# Nanobody variants against a Deinococcus aminopeptidase

The target is an aminopeptidase from Deinococcus, possibly a single domain of it.

Target sequence: MSKVLASTQLPDGTTLSFDAGFDPPLNIHFLDVYREGQEDPVFESLFHHPGGRFAYSIADLTADVTRLAGRPLPELTAAIIALGPVPNEVRDLGRL

Starting nanobody (VHH), numbered sequentially along the chain: EVQLVESGGGLVQPGRSLTLSCAASGFTVSSDRDGWYRQAPGKQRELVAAIRREIIVYADSVKGRFTISRDNAKNSIYLQMNSLRPEDTALYYCAAAFKSSPSNYYWGQGTQVTVSS

Backbone model:
């Protein structure tokens, strides 16, 4: 499983962290989103996406990122699409 | 060393019940994302049930028939399978992620469930 890490700062000054990618054994994209200072995620595609926990597409992921960040993060979605066949790759984009 | 060992599979008649068990060692299952997955011959591995804390999800095909649970004292995850159908025939895997880890899962070797007359 390969994944992309990124973060962004919200207008209130807090940081969201994104952990996203594609899981080949389950044949789904995934998105976990954390708020700075919280151990539990504020969003998990496996549990929180009402129609897509078994069929979560890049389009679904893009929509959730935009909603949670309050703006699009095209660098994040482009990096997920560009993930190659290298297993267990982690690509950290840093703060966007 | 992290290990997951499934047990409880077998051959059963349609309409009967089985309980699968997954014993974890090398980590604690309490607040992590854990689940049961299955793979039938010629098909992709699919999620059956997942649990994190008190949040539980099921595949539509098993809702109302299967129940996932966790026993923190035994560091174990269970799948109660009622009203079994031939379509439930598959190799069943326990999977777990570490607390604080992104969606990386540890997998067991699987336990076979065969539902047949």
């Amino acid at each position: 499983m390969s994944k992309v890490l990124a973060s962004t700062q919200l207008p209130d000054g807090t940081t969201l962290s994104f952990d996203a990618g594609f899981d080949p054994p389950l044949n789904i994209h995934f998105l976990d989103v954390y708020r700075e200072g919280q151990e539990d995620p504020v969003f998990e595609s496996l549990f929180h996406h009402p129609g897509g926990r078994f069929a979560y597409s890049i389009a679904d992921l893009t929509a959730d990122v935009t909603r949670l960040a309050g703006r699009p993060l095209p660098e994040l979605t482009a990096a997920i699409i560009a993930l190659g066949p290298v297993p267990n790759e982690v690509r950290d984009l840093g703060r966007l | 060393e992290v290990q997951l060992v499934e047990s409880g599979g077998g051959l059963v008649q349609p309409g009967r019940s089985l309980t699968l068990s997954c014993a974890a060692s090398g980590f604690t299952v309490s607040s992590d994302r854990d689940g049961w997955y299955r793979q039938a011959p010629g098909k992709q591995r699919e999620l059956v049930a997942a649990i994190r804390r008190e949040i539980i999800v099921y595949a539509d095909s098993v809702k109302g028939r299967f129940t996932i649970s966790r026993d923190n004292a035994k560091n174990s995850i269970y799948l109660q399978m009622n009203s079994l159908r031939p379509e439930d025939t598959a190799l069943y895997y326990c999977a777990a992620a570490f607390k604080s880890s992104p969606s990386n899962y540890y997998w067991g070797q699987g336990t076979q469930v065969t539902v047949s007359s």

All structures and outcomes here are computed predictions, and none has been confirmed by experiment.

## Round 1: R33Q, R53Q

Two binder arginines, R33 in CDR1 and R53 in CDR2, become glutamine. The starting design, which serves as the first baseline, is not placed reliably on the target, so their contacts are unknown. The predicted call is reduced binding.

The variant cannot be placed either. Lost positive charge may be the cost, but no contacts back this up. Neither edit is kept.

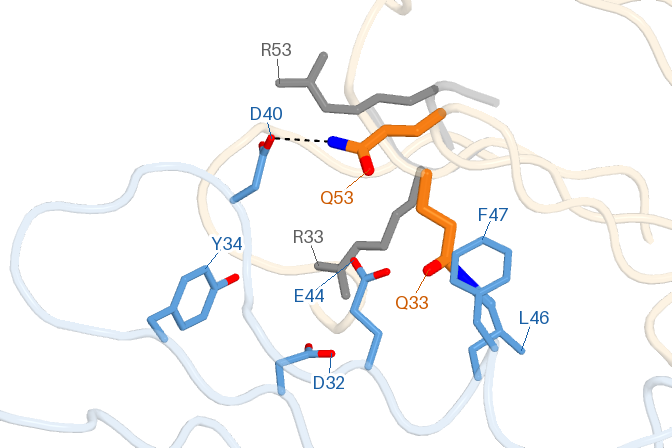
R33Q and R53Q with target D32, Y34, D40, E44, L46 and F47, showing old side chains in gray, new ones in orange and target residues in blue. In every panel, a dashed line is a polar contact in that particular model; only those that persist from model to model count as bonds in the text.

## Round 2: R33W, Y58R, N104H

The binder takes tryptophan at 33, arginine at 58 in CDR2 and histidine at 104 in CDR3, all positions without known partners. Predicted binding worsens.

With the pose still uncertain, there is no structural explanation, and the baseline stands.

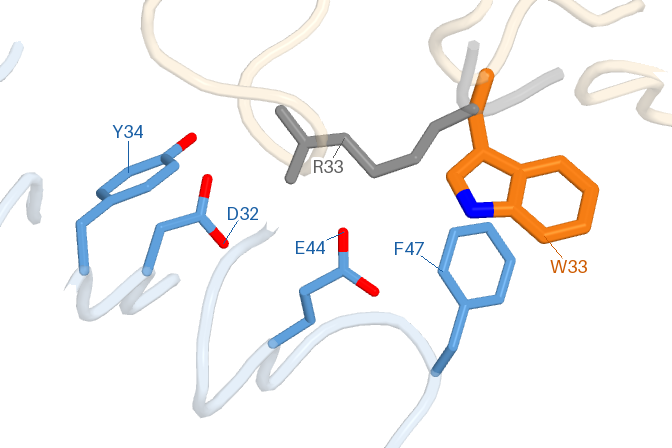
R33W with target D32, Y34, E44 and F47.

## Round 3: R33Q, I55N, S103T

R33Q returns alongside I55N in CDR2 and S103T in CDR3, where the original contacts are also unknown. These binder edits are predicted to weaken binding to the target.

No dependable pose emerges to separate their effects, and the set is dropped.

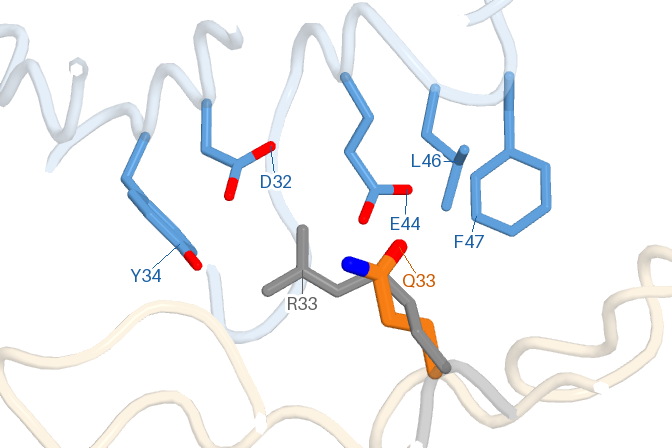
R33Q with target D32, Y34, E44, L46 and F47.

## Round 4: P102W

Binder P102, a CDR3 residue with no assignable contacts, becomes a bulky tryptophan. This variant's modelled binding is on par with the baseline's.

The complex does take a defined pose, with W102 against target M1, D23 and F30. Why that packing brings no advantage is unclear. The edit is not carried forward.

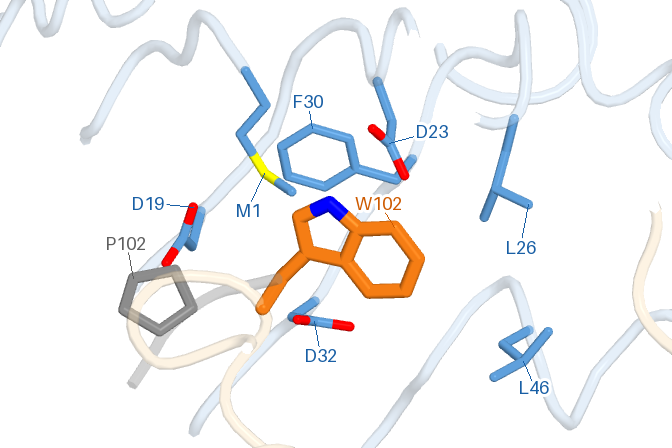
P102W with target M1, D19, D23, L26, F30, D32 and L46.

## Round 5: R33M, A59M

Methionine replaces binder R33 in CDR1 and A59 in CDR2, neither of which has established partners. Computed affinity turns out lower.

The variant's placement is unreliable. Every set that removes R33 has so far lost ground, which suggests the arginine is useful. The baseline is unchanged.

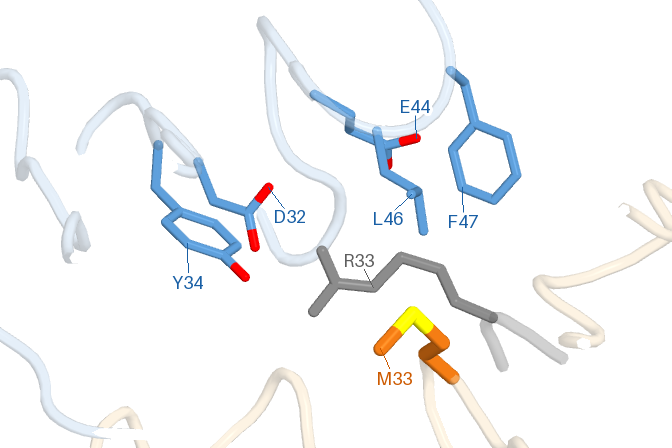
R33M with target D32, Y34, E44, L46 and F47.

## Round 6: A50N, R53Q, N104W

In the binder's CDR2, A50 and R53 become neutral amides, while N104 in CDR3 becomes tryptophan. Their original contacts are unknown. The prediction reads as a loss for binding.

Again no trustworthy pose explains the result. R53Q also appears in round 1, but neither round isolates it. The starting design remains the baseline.

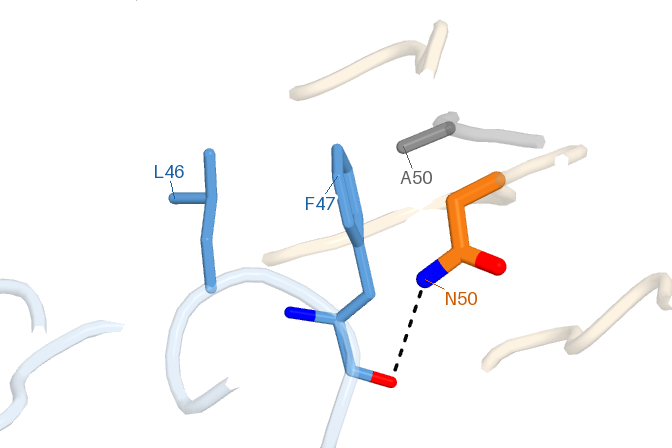
A50N with target L46 and F47.

## Round 7: I55N, K99R

I55N in CDR2 is paired with K99R in CDR3, at two binder positions with no defined contacts in the baseline. Predicted binding improves greatly.

The binder now settles into a clear pose. N55 rests on target F47, while R99 makes a backbone hydrogen bond to target K3 and lies against Y34. Arginine's flat guanidinium group may suit that aromatic ring better than lysine's amine does. I55N also appears in the unfavorable round 3, but with R33 removed, so the credit cannot be divided. Both edits enter the baseline.

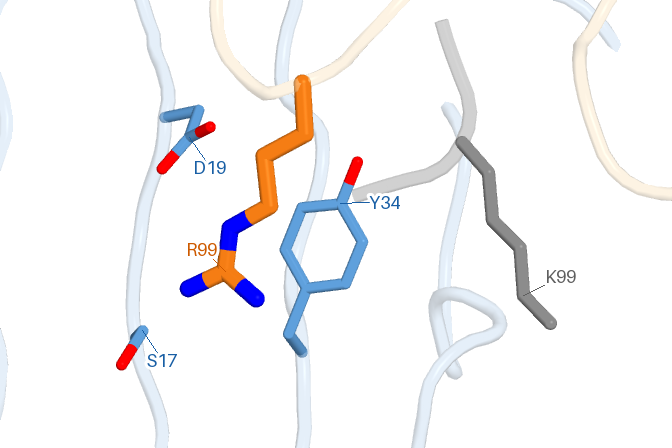
K99R in an overlay with target S17, D19 and Y34.

## Round 8: D32T, S103H

Binder D32 in CDR1, which has no stable contact with the target, becomes threonine. S103 in CDR3, which grazes target M1 and N88, becomes histidine. The pair is predicted to weaken binding.

T32 finds no steady partner. H103 packs against target M1 and F30 and hydrogen-bonds to target D23 and D32. The pose shifts: binder S31 loses its hydrogen bond to target E39, R99 picks up that residue, and binder Q44 bonds to target N27. The rearrangement may cost more than the new contacts return. Both edits are set aside.

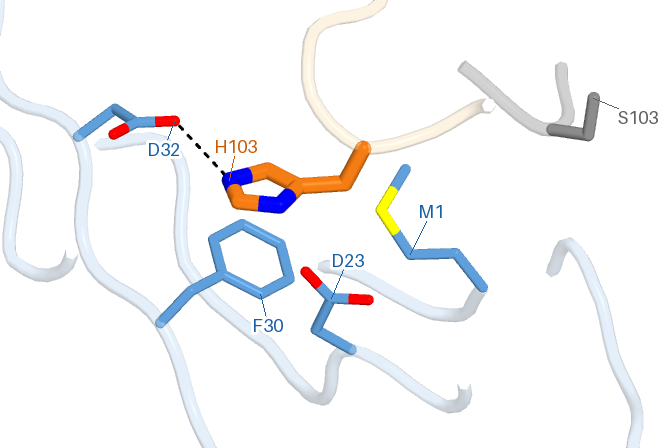
S103H in an overlay with target M1, D23, F30 and D32.

## Round 9: S31N, R33D, R52F

In the baseline's CDR1, S31 hydrogen-bonds to target E39, and R33 forms salt bridges with target D32 and E44 while resting on L46 and F47. R52 in CDR2 also pairs with target E44 and lies against P41 and F47. Predicted affinity after the three edits turns out far lower.

The defined pose is lost. A likely reason is that two arginines leave an acidic patch, and one gives way to an aspartate that the patch should repel. None of the edits is kept.

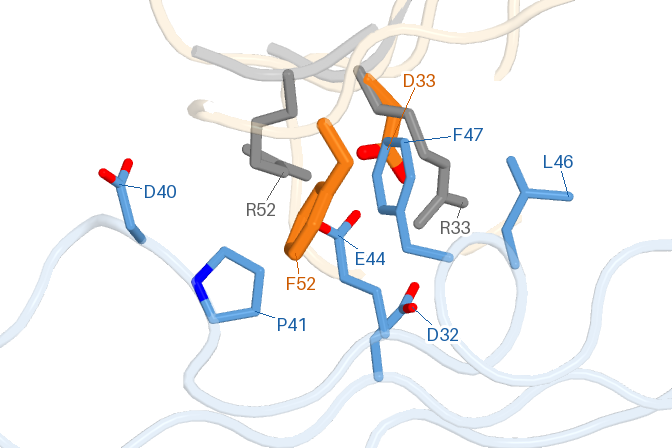
R52F and R33D in an overlay with target D32, D40, P41, E44, L46 and F47.

## Round 10: S31R, A50M, I56F

Three binder side chains grow. S31 bonds to target E39, and in CDR2, A50 sits against target F47 while I56 only brushes it. The modelled result is a large loss for binding.

The variant has no reliable placement. Larger residues may crowd target F47, although replacing the serine that bonds to E39 could also matter. The baseline stays.

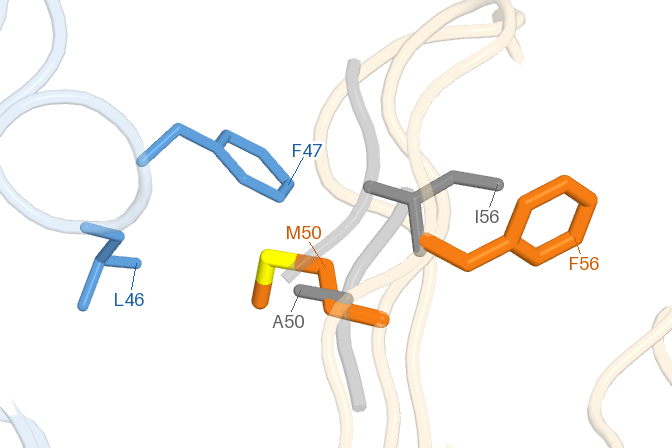
A50M and I56F with target L46 and F47.

## Round 11: R33N, P102Q

Asparagine replaces binder R33, the partner of target D32, E44, L46 and F47. Glutamine replaces P102, which skims target K3, N88 and V90. The predicted call is sharply reduced binding.

The pose becomes uncertain. Short, neutral asparagine cannot reproduce the salt bridges, which is the more likely cause, though removing proline may also loosen CDR3. The pair is dropped.

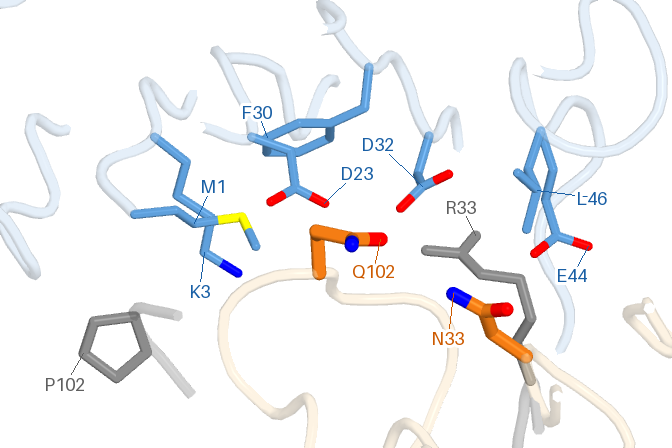
P102Q and R33N in an overlay with target M1, K3, D23, F30, D32, E44 and L46.

## Round 12: R33F, R52L, N104Y

Binder R33 and R52, which share target E44 and F47, become hydrophobic. N104, in light contact with target K3, F30 and D32, becomes tyrosine. This variant's computed binding is far weaker than the baseline's.

No clear pose remains. As in round 9, hydrophobic side chains seem unable to stand in for charge pairing with the target's carboxylates. The effect of N104Y cannot be separated, and the set is discarded.

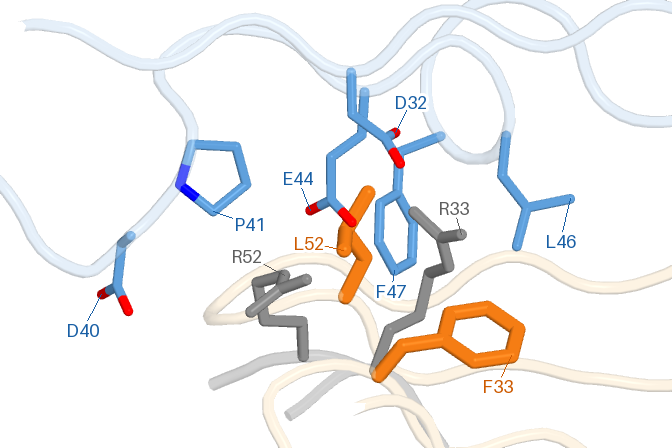
R52L and R33F in an overlay with target D32, D40, P41, E44, L46 and F47.

## Round 13: D32T, A97R, N104F

Neither binder D32 in CDR1 nor A97 in CDR3 contacts the target consistently, and N104 only grazes target K3, F30 and D32. Predicted affinity after these edits turns out higher.

R97 forms salt bridges with target D23 and D32, F104 lies against target M1 and K3, and T32 has no lasting contact. Binder R33 trades target D32 for D23. Binder L47 and V57 gain packing against target L26 and L46 respectively, while Q44 leaves target N27. The added charge pairing and aromatic packing plausibly both help, but no edit is isolated. All three join the baseline.

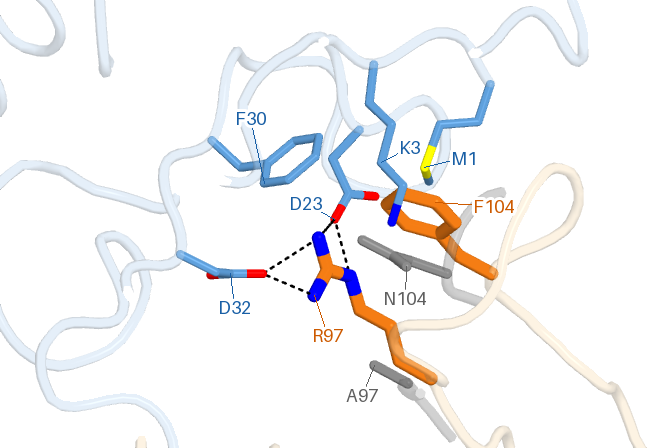
N104F and A97R with target M1, K3, D23, F30 and D32.

## Round 14: R53H, P102H

Histidine replaces binder R53, which packs and forms a salt bridge with target D40, and P102, which brushes target M1, N88 and V90. Predicted binding worsens greatly.

H53 still touches target D40, but with a hydrogen bond in place of the salt bridge, and H102 makes only glancing contact. Binder L47 and V57 lose the packing gained in round 13. Histidine is mostly neutral, so weaker attraction to D40 probably contributes. Neither edit is retained.

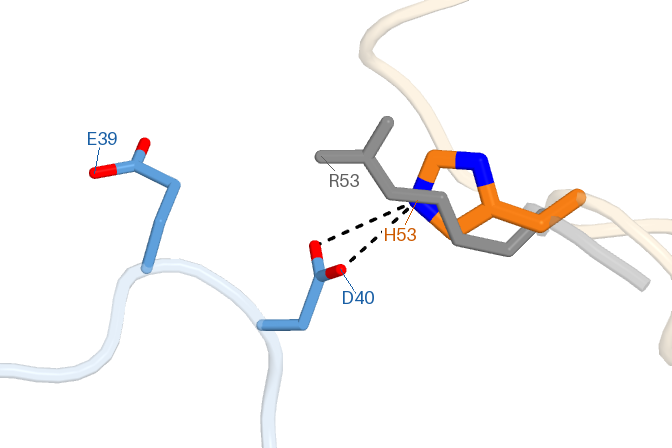
R53H with target E39 and D40.

## Round 15: R99M, Y105H

Both edits fall in CDR3. Binder R99 has a backbone hydrogen bond to target K3, packs against Y34 and D19, and pairs with the charge of D19. Y105 rests on target M1, D23 and P25 and hydrogen-bonds to D23. The edits are expected to weaken binding.

M99 makes a backbone hydrogen bond to target Y34 and touches P41, leaving D19 behind. H105 keeps target M1 and the bond to D23 but loses P25, and binder R33 comes off target L46 and F47. The missing salt bridge and reduced packing may together explain the decline. The baseline is unchanged.

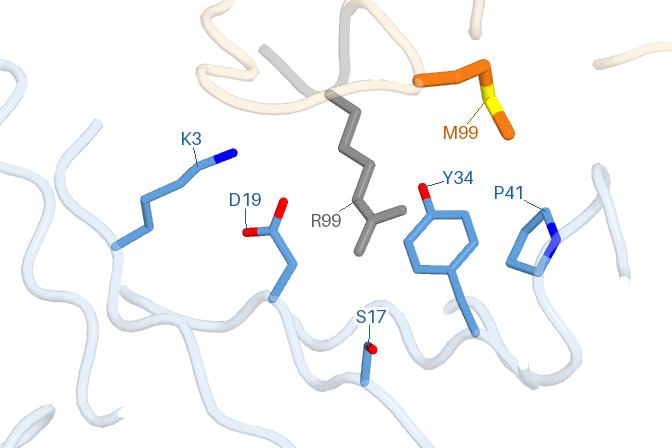
R99M with target K3, S17, D19, Y34 and P41.

## Round 16: R97Y, P102G

Binder R97, salt-bridged to target D23 and D32, becomes tyrosine. P102, at the fringe of target M1, N88 and V90, becomes glycine. This variant's modelled binding is weaker than the baseline's.

Y97 touches target M1 and hydrogen-bonds to K3, while G102 has no stable partner. Binder R99 and Y105 lose their hydrogen bonds to target K3 and D23 respectively. The aspartates probably favor a cation at 97, and glycine may make the loop less ordered. Both edits are dropped.

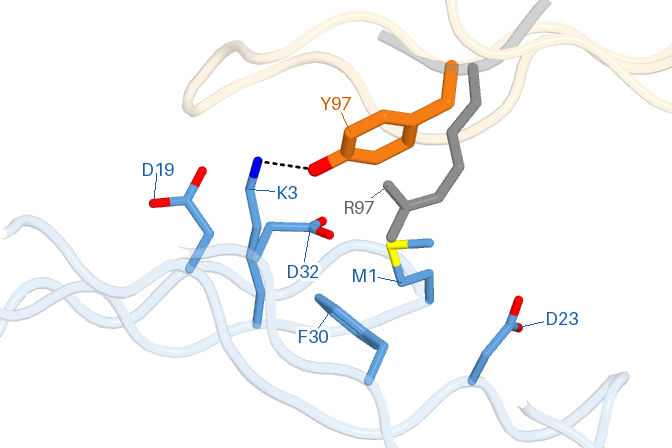
R97Y with target M1, K3, D19, D23, F30 and D32.

## Round 17: D34L

Leucine replaces binder D34, a CDR1 residue with no persistent target contact. Computed affinity turns out higher.

L34 has no such contact either, so direct interactions do not explain the gain. Elsewhere, binder R33 returns from target D23 to D32, and F104 reaches target V90. Leucine may support the loop from within, or removing a negative charge may ease the approach to an acidic surface. The edit joins the baseline.

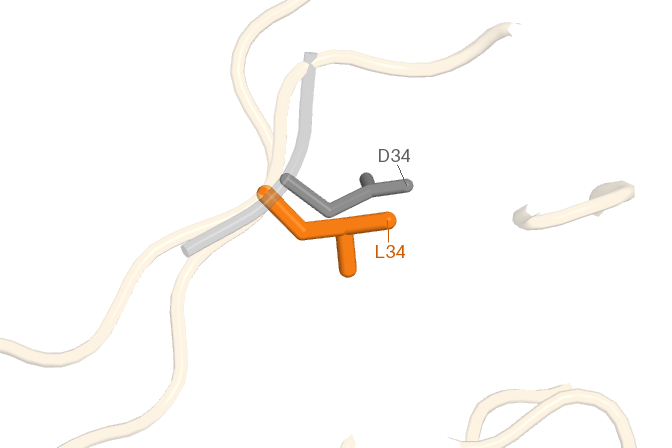
D34L, with no target residue near enough to be drawn.

## Round 18: R33I, Y58G, R97H

Binder R33 pairs with target D32 and E44 and lies on L46 and F47. Y58 just reaches target F54, and R97 pairs with target D23 and D32 while touching M1. The prediction for the three edits is a large loss for binding.

I33 keeps only target F47, H97 only target M1, and G58 has no steady contact. Binder R99 gains a salt bridge to target E44 and a hydrogen bond to Y34 but gives up its backbone bond to K3. Losing the salt bridges of both R33 and R97 probably outweighs that adjustment. The edits are not kept.

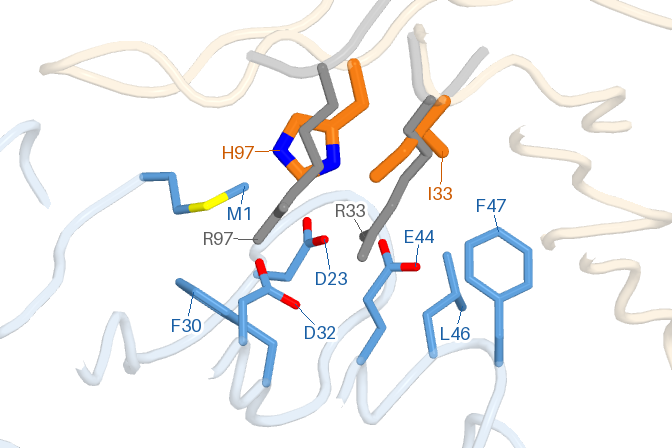
R33I and R97H with target M1, D23, F30, D32, E44, L46 and F47.

## Best design

The round 17 variant ranks highest, with a confidently modelled interface and far stronger predicted binding than the start. It carries D32T, D34L, I55N, A97R, K99R and N104F.

Final sequence: EVQLVESGGGLVQPGRSLTLSCAASGFTVSSTRLGWYRQAPGKQRELVAAIRRENIVYADSVKGRFTISRDNAKNSIYLQMNSLRPEDTALYYCAARFRSSPSFYYWGQGTQVTVSS

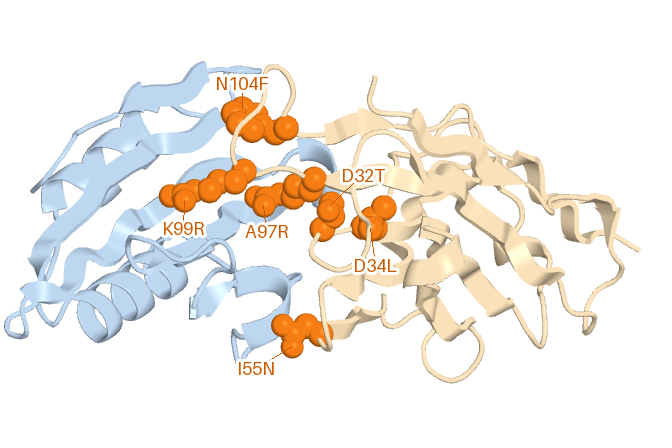
The whole final complex, with the target in pale blue, the binder in pale orange and side chains that differ from the start as orange spheres.

## What this target wants from a binder

The predictions favor arginines facing the target's acidic residues. Binder R33 pairs with target D32 and E44, R52 with D40 and E44, R53 with D40, R97 with D23 and D32, and R99 with D19.

They also favor packing around those charges. Compact binder residues A50, N55 and V57 meet F47 on a target helix. Framework residues Y37, L47 and W107 cover the patch formed by target P25, L26 and F54. The CDR3 aromatics F104 and Y105 lie against the target's N-terminal M1, with Y105 also bonding to target D23. Behind the interface, leucine is preferred to aspartate at binder position 34.

The predictions argue against replacing the interface arginines with neutral, aromatic or acidic residues, histidine included. Every such variant ranks lower, although each carries more than one edit. More tentatively, they disfavor extra bulk beside target F47 and new CDR3 contacts that come with a shifted pose.